# Changing an antibody Fv against a PqqD family protein from Tolumonas

The target, a PqqD family protein from Tolumonas: MFLVRNPDVPSTEMKGEHVVMDLVSGKYFSLQGTAGVIWQLLSSPHTEAELVTKLAQQYQLDEANCYHDTHPFLEQLLAKGLIVQRD

The starting Fv, with each chain numbered sequentially: VH: EVQLLESGGGLVQPGGSLRLSCAASGFFFDLWAMSWVRQAPGKGLEWVSAIDAFADEIYYADSVKGRFTISRDNSKNTLYLQMNSLRAEDTAVYYCARIPTAESVYFDLWGRGTLVTVSS VL: QSVLTQPPSVSAAPGQKVTISCSGSSSNIGRNYVSWYQQLPGTAPKLLIYDDNKRPSGIPDRFSGSKSGTSATLGITGLQTGDEADYYCGTWDSSLEAGVFGGGTKLTVL

Here is the predicted structure of the unmutated complex.
Amino acid sequence: MFLVRNPDVPSTEMKGEHVVMDLVSGKYFSLQGTAGVIWQLLSSPHTEAELVTKLAQQYQLDEANCYHDTHPFLEQLLAKGLIVQRD
Amino acid sequence: EVQLLESGGGLVQPGGSLRLSCAASGFFFDLWAMSWVRQAPGKGLEWVSAIDAFADEIYYADSVKGRFTISRDNSKNTLYLQMNSLRAEDTAVYYCARIPTAESVYFDLWGRGTLVTVSS
Amino acid sequence: QSVLTQPPSVSAAPGQKVTISCSGSSSNIGRNYVSWYQQLPGTAPKLLIYDDNKRPSGIPDRFSGSKSGTSATLGITGLQTGDEADYYCGTWDSSLEAGVFGGGTKLTVL
């Protein structure tokens, strides 16, 4: 199961910040820090395990702690339609 | 090393204002939904407000709507509660709390609280 | 006062069992998961049970949760003097769009 940015959701990077538009609400979201890194990685398809491994390596954390923090955020991105699942 | 630390409580007169802060450490704060919960002296827990990771979905208890504003600065790993038009019944210990999932609301991590006293 | 109703107090001897009830409605317990919190004197609340019946790591299995209809129950077996605390149920209320708690139950171990 791969996760990737919704191709219908525009975003742009400015000074290390990703500004993402929720087309349904017309709102903009600012993704910085760890959220910004996840958004950048999802410019290409990743499994959740691949994301967690890359985040754990980048932040020098164990994968269980990274999964614990990351999984709820990925669910929120899916629920808002900002990312999609594909086979 | 995972913790939440509230600050900004104190004594204030009715009608006054305070801003509470909650500093988060040991986890990726910017990925988590967060909440404020209060407890008046000798009383039970009362939920106050919640905010999602995006500062998009924001909810308030009816008792504080229009007077309190929850916000967050993800670059500083900090949650805020701006409390205006304070009343005696707002006297409480205010806890910062973390919400671990989008599918249910429960608080898996609590700070130790900061006391707000509203008195003339 | 509180949206969810709990008995104000319960008591039992060490080694015994108690249950603490939490009564709500179709807009809260009937639709949403229940959580339970322990608050030892002078401390912040601590999560005991989430999603009706699940224990976080570090919570012993003598604490249990269940739900039926619009009521939830916390069970505590093998009571210890260290279990003397206030206990709160909590959930989301979909009609109020708010978190809600019970009024709390003081457990005394005699």

Every structure and outcome here is computed rather than measured, so treat effects on binding as informed guesses.

## Heavy-chain A102F

What does a large aromatic ring do at position 102 of CDR-H3? A102F ranks higher than the starting design and becomes the incumbent.

The alanine only grazes the target's Glu75 and Gln76, and the phenylalanine makes no lasting contact at all. Elsewhere, heavy-chain Glu57 gains a salt bridge to the target's Lys80. Any benefit from the ring therefore seems indirect.

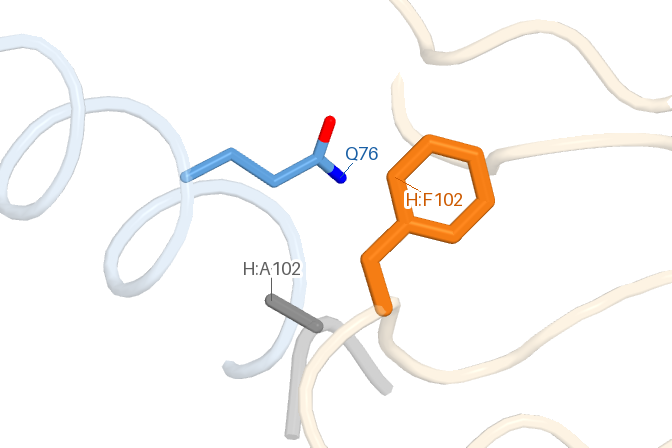
Heavy-chain A102F near the target's Gln76, with the old side chain in gray, the new one in orange and the target in blue. Throughout, dashed lines are the polar contacts of just the one model drawn; the text goes by what most predictions agree on, which may be fewer bonds.

## Heavy-chain Y106D

How about trading a CDR-H3 tyrosine for a small acid? The design ranks higher with Y106D, which is carried forward alongside Phe102.

Neither tyrosine nor aspartate keeps in touch with the target, so contacts do not explain the gain. An effect on the loop's shape or charge is possible.

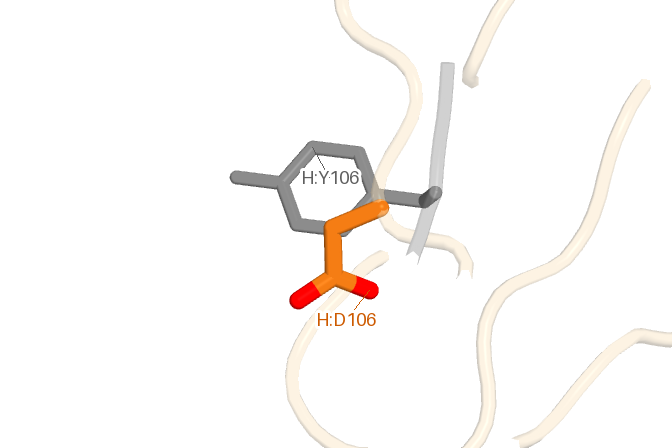
Heavy-chain Y106D, with no target residue near enough to draw.

## Heavy-chain D56S

Can serine stand in for aspartate at position 56 of CDR-H2? D56S ranks lower, and the incumbent stays.

Heavy-chain Asp56 lies against the target's Lys27 and Phe29 and forms salt bridges with Lys27 and Lys80. Serine keeps only the contact with Phe29. A short, neutral side chain cannot balance the lysines' positive charge, which probably accounts for the drop.

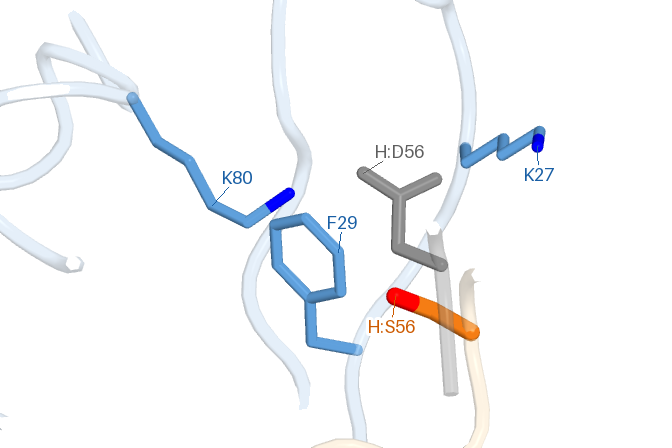
Heavy-chain D56S with the target's Lys27, Phe29 and Lys80.

## Heavy-chain F54W

What happens when the ring at position 54 of CDR-H2 grows? F54W ranks below the incumbent and is dropped.

Heavy-chain Phe54 sits in a largely hydrophobic patch formed by the target's Phe29, Leu31, Phe73, Gln76, Leu77 and Lys80. Tryptophan touches the same residues. Heavy-chain Leu31 even adds a contact with the target's Thr70, and the backbone of heavy-chain Pro100 a hydrogen bond to Gln76. No lost contact explains the result, though the larger ring may fit the space less comfortably.

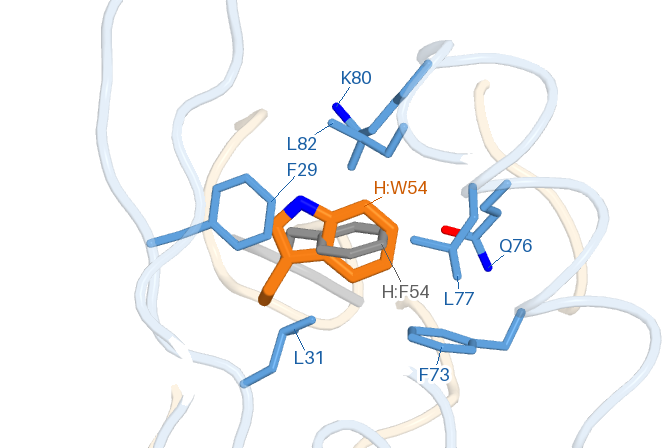
Heavy-chain F54W among the target's Phe29, Leu31, Phe73, Gln76, Leu77, Lys80 and Leu82.

## Heavy-chain F27S and F28R

How does CDR-H1 fare with serine and arginine replacing neighbouring phenylalanines? Together, F27S and F28R rank lower, so neither is kept.

Heavy-chain Phe27 only brushes the target's Asp69, while Ser27 makes a backbone hydrogen bond to Thr34. Heavy-chain Phe28 rests on the target's Thr34, Tyr59, Leu61 and Asp69, and its backbone hydrogen-bonds to Asp69. Arginine retains the packing on Leu61 and Asp69 but gives up the rest, forming a salt bridge to Asp69 instead.

Heavy-chain Arg98 also pairs with Asp69, while heavy-chain Trp32 loses its contacts with that residue and His68. The new polar interactions apparently do not repay the lost aromatic packing, although the two changes cannot be judged separately.

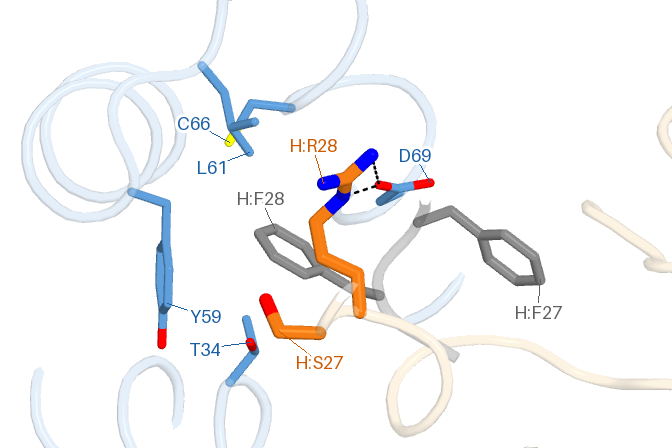
Heavy-chain F27S and F28R with the target's Thr34, Tyr59, Leu61, Cys66 and Asp69.

## Heavy-chain T101D and F102A

What if CDR-H3 takes an aspartate at 101 while 102 returns to alanine? T101D with F102A ranks far higher. The new incumbent carries Asp101, Ala102 and the earlier Asp106.

Heavy-chain Thr101 has no persistent contact with the target, whereas Asp101 settles against Gln76. Position 102 stays clear of the target with either side chain. The Gln76 contact is a plausible contributor, but so is a change in how the loop sits, and the credit belongs to the pair.

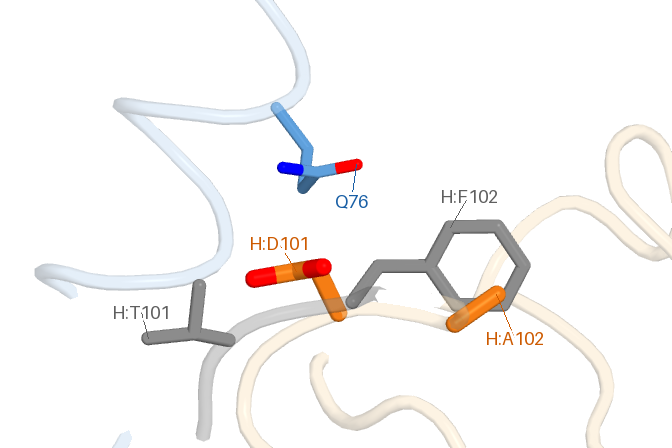
Heavy-chain T101D and F102A near the target's Gln76, with the old binder laid onto the new pose.

## Heavy-chain D101N

Does the charge at position 101 matter? D101N ranks about level with the incumbent, which keeps Asp101.

Asparagine is similar in shape to aspartate but neutral, and it only skims the target's Gln76. Meanwhile, the backbones of heavy-chain Leu31, Ala53 and Pro100 gain hydrogen bonds to Gln76. These may make up for the looser contact, and the negative charge appears dispensable.

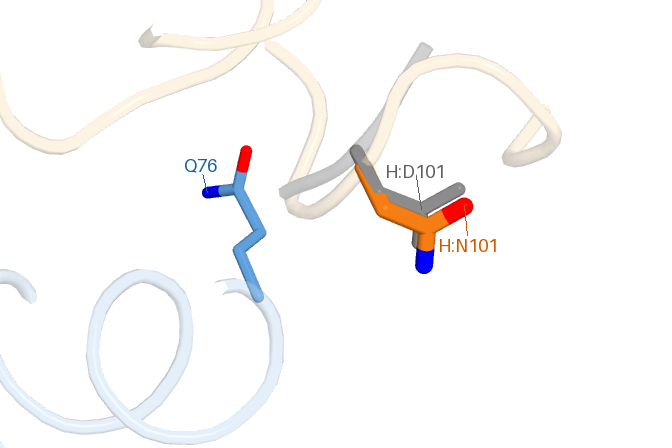
Heavy-chain D101N beside the target's Gln76.

## Heavy-chain L31G and D101N

What comes of pairing that asparagine with glycine at position 31 of CDR-H1? The combination of L31G and D101N ranks far lower and is set aside.

Heavy-chain Leu31 nestles among the target's Thr34, Ala35, Ile38, Asp69 and Phe73. Glycine has no side chain to put there and makes only backbone hydrogen bonds, to Phe73 and Gln76. Heavy-chain Phe28 leaves Tyr59 and Leu61 for Ala35, Ile38 and Phe73, as though filling the vacancy, and heavy-chain Asp30 loses its hydrogen bond to the Thr34 backbone.

Asn101 again just skims Gln76. Since D101N alone makes little difference, the missing leucine is the likely cause.

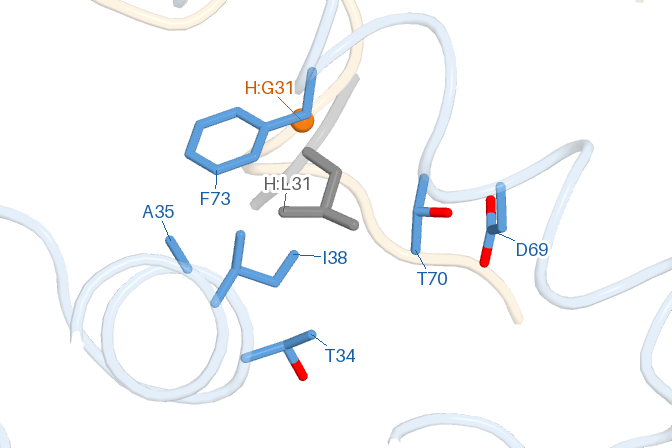
Heavy-chain L31G with the target's Thr34, Ala35, Ile38, Asp69, Thr70 and Phe73.

## Heavy-chain F54W and E57Q

How does tryptophan at 54 behave with a neutral glutamine at 57 in the same loop? F54W plus E57Q ranks far below the incumbent, and both are discarded.

Trp54 again touches the same target residues as phenylalanine. Heavy-chain Glu57 is by now only in marginal contact with the target's Lys80, and glutamine grazes Lys80 and Gln76. Removing an acid near a lysine could add to the cost already seen for tryptophan. However, E57Q is not tested alone, and the contacts do not explain so large a fall.

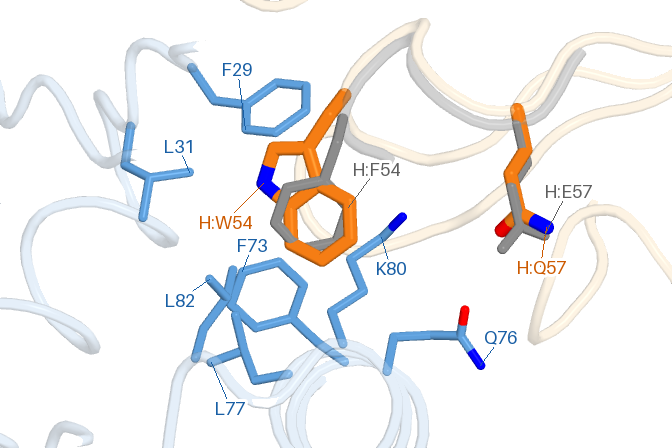
Heavy-chain F54W and E57Q with the target's Phe29, Leu31, Phe73, Gln76, Leu77, Lys80 and Leu82.

## Heavy-chain F54L and P100K

What about a smaller hydrophobic residue at 54, together with lysine at 100 in CDR-H3? With F54L and P100K the design ranks lower, leaving the incumbent in place.

Leucine still reaches the target's Phe29, Phe73 and Lys80, but no longer its Leu31, Gln76 or Leu77. Lysine lies against the target's Pro72, as the proline does. Around it, heavy-chain Trp32 parts from Pro72, Asp101 parts from Gln76, and Asp108 loses a hydrogen bond to the target's His68. An underfilled patch, a loop loosened by losing proline, or both could be responsible.

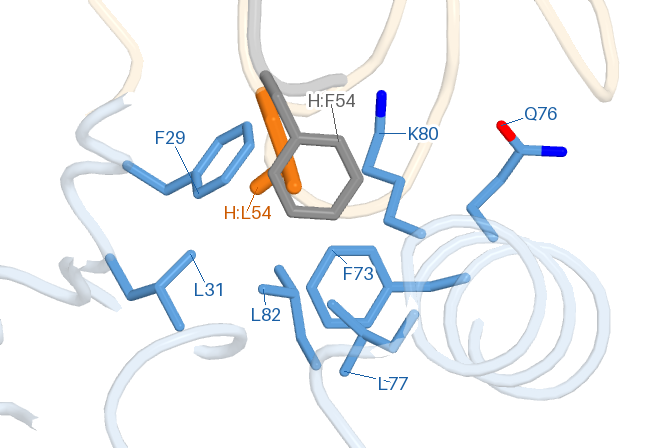
Heavy-chain F54L among the target's Phe29, Leu31, Phe73, Gln76, Leu77, Lys80 and Leu82.

## Heavy-chain F28N

How does a small polar side chain do at position 28? F28N ranks far lower, so the phenylalanine remains.

Asparagine stays against the target's Thr34 and Asp69, hydrogen-bonds to both and preserves the backbone bond to Asp69. It does not reach Tyr59 or Leu61, and heavy-chain Asp30 stops packing against Thr34. Hydrogen bonds, which water can also supply, seem a poor exchange for covering that hydrophobic surface.

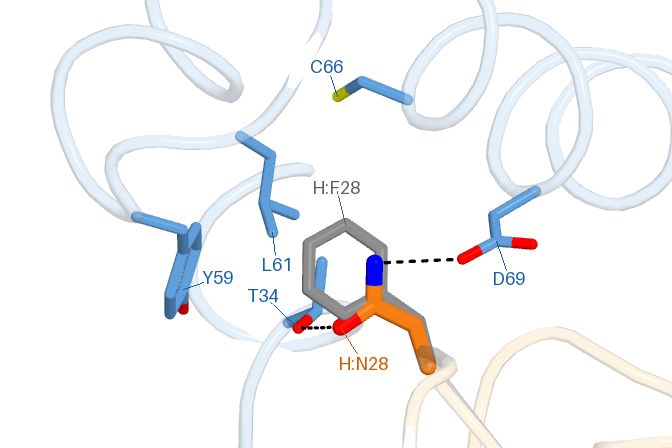
Heavy-chain F28N with the target's Thr34, Tyr59, Leu61, Cys66 and Asp69.

## Heavy-chain I99G

What does removing the side chain at position 99 of CDR-H3 do? I99G leaves the ranking essentially unchanged, and the incumbent keeps its isoleucine.

Neither residue has a sustained contact with the target, which fits a position that contributes little to the interface.

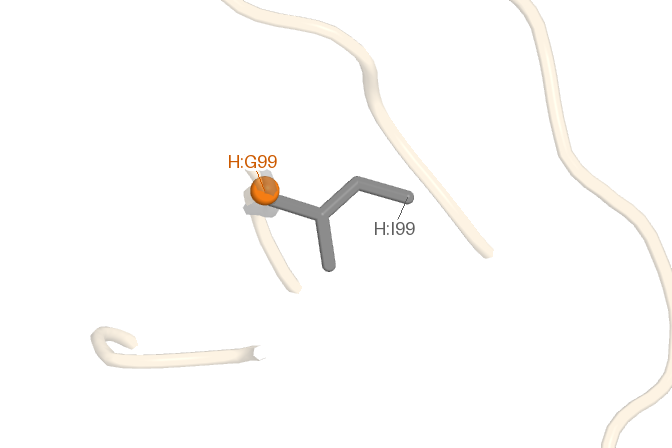
Heavy-chain I99G, with no target residue close enough to show.

## Heavy-chain L31I

Are leucine and its isomer interchangeable at position 31? L31I ranks far lower and is not adopted.

Isoleucine still meets the target's Thr34, Ala35, Asp69 and Phe73, but misses Ile38. Heavy-chain Trp32 also loses the target's Pro72, although heavy-chain Asp30 gains a hydrogen bond to Thr34. Isoleucine branches closer to the backbone, which may keep it from reaching as deep. Together with the glycine result, this suggests that the site needs leucine's shape as well as its hydrophobicity.

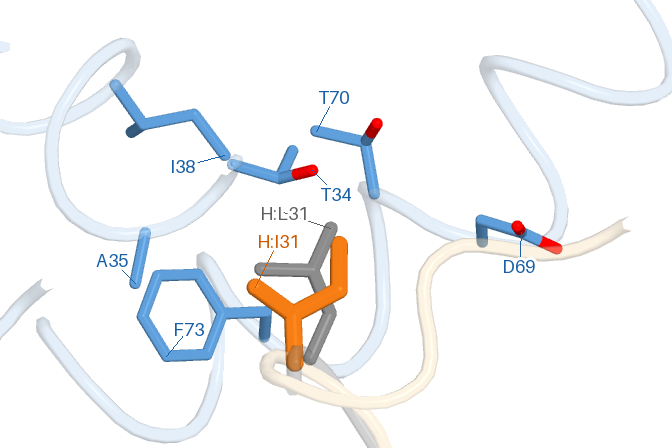
Heavy-chain L31I with the target's Thr34, Ala35, Ile38, Asp69, Thr70 and Phe73.

## Heavy-chain F28W

How does position 28 respond to a bigger ring? F28W ranks about the same as the incumbent, and Phe28 is retained.

Tryptophan keeps the phenylalanine's contacts, extends to the target's Leu55 and Cys66, and hydrogen-bonds to Thr34. The backbones of heavy-chain Leu31 and Ala53 gain hydrogen bonds to Gln76, and heavy-chain Asp56 packs against Lys80. In return, heavy-chain Asp30 and Asp101 lose their packing on Thr34 and Gln76 respectively. Gains and losses may cancel, and either ring appears to cover Tyr59 and Leu61 adequately.

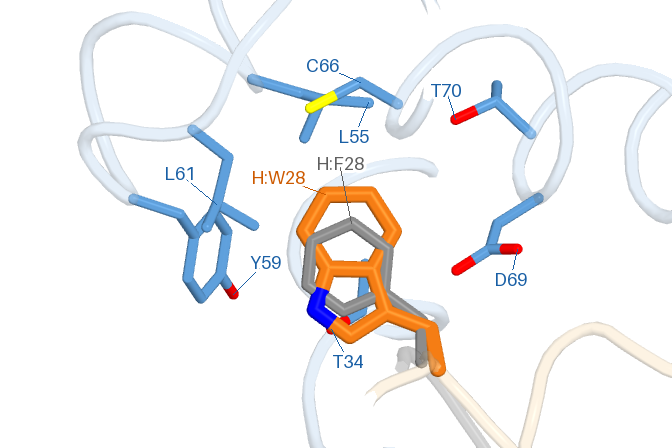
Heavy-chain F28W with the target's Thr34, Leu55, Tyr59, Leu61, Cys66, Asp69 and Thr70.

## Heavy-chain D52K

What follows from reversing the charge at position 52 of CDR-H2? D52K ranks far below the incumbent and is rejected.

Heavy-chain Asp52 forms a salt bridge with the target's Lys80, and lysine puts a positive charge there instead. Heavy-chain Leu31, Trp32 and Ala53 lose contact with the target's Asp69, Pro72 and Phe73 respectively, while heavy-chain Asp30 gains a hydrogen bond to Thr34. Repulsion probably replaces attraction and unsettles the surrounding packing.

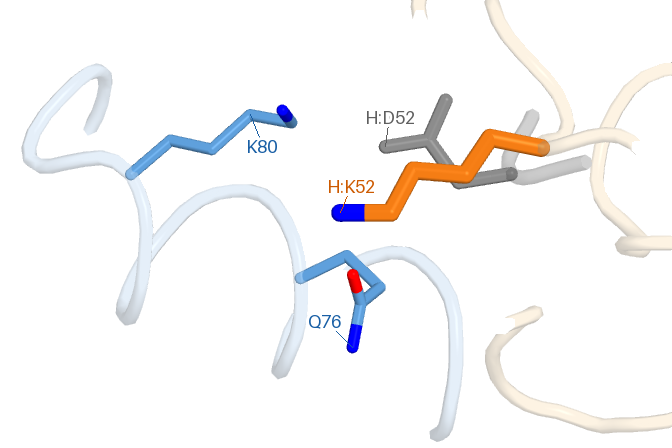
Heavy-chain D52K near the target's Gln76 and Lys80.

## The best design

The best design is the incumbent from the T101D and F102A round: VH: EVQLLESGGGLVQPGGSLRLSCAASGFFFDLWAMSWVRQAPGKGLEWVSAIDAFADEIYYADSVKGRFTISRDNSKNTLYLQMNSLRAEDTAVYYCARIPDAESVDFDLWGRGTLVTVSS VL: QSVLTQPPSVSAAPGQKVTISCSGSSSNIGRNYVSWYQQLPGTAPKLLIYDDNKRPSGIPDRFSGSKSGTSATLGITGLQTGDEADYYCGTWDSSLEAGVFGGGTKLTVL

It ranks far higher than the start, and its interface is predicted with confidence. Because position 102 returns to alanine, only heavy-chain T101D and Y106D set it apart.

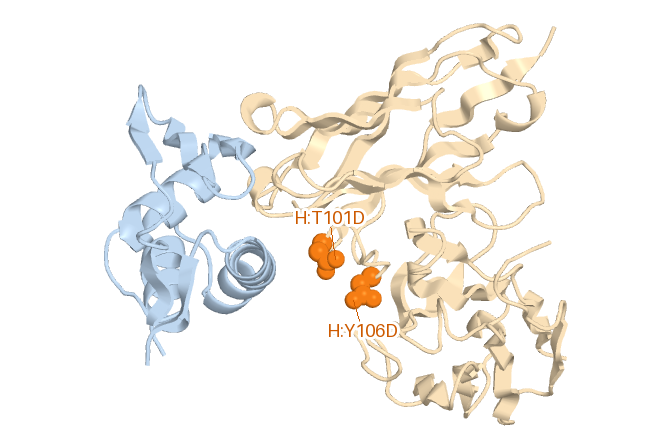
The final complex, with the target in pale blue, the binder in pale orange and the side chains that differ from the start as orange spheres.

## What this target wants

The predictions favor an interface carried by the heavy chain and anchored by well-fitted hydrophobic side chains. Position 28 suits phenylalanine or tryptophan over the target's Tyr59 and Leu61. Position 31 suits leucine, reaching Ile38 and Phe73. Position 54 does best with phenylalanine, between the target's Phe29, Leu31, Phe73 and Leu77.

They also favor acids at heavy-chain 52 and 56, facing the target's Lys80 and, for 56, Lys27. In CDR-H3, aspartate or asparagine serves at 101 beside alanine at 102, and aspartate is preferred to tyrosine at 106 for reasons the contacts leave open. Heavy-chain Asp30, Trp32, Ala53, Pro100 and Asp108 complete the modelled interface, though none is tested alone.

On this evidence, avoid trading the ring at 28 for polar contacts, shrinking or rebranching the leucine at 31, resizing the ring at 54, removing the acid at 56, or placing a positive charge opposite the target's Lys80.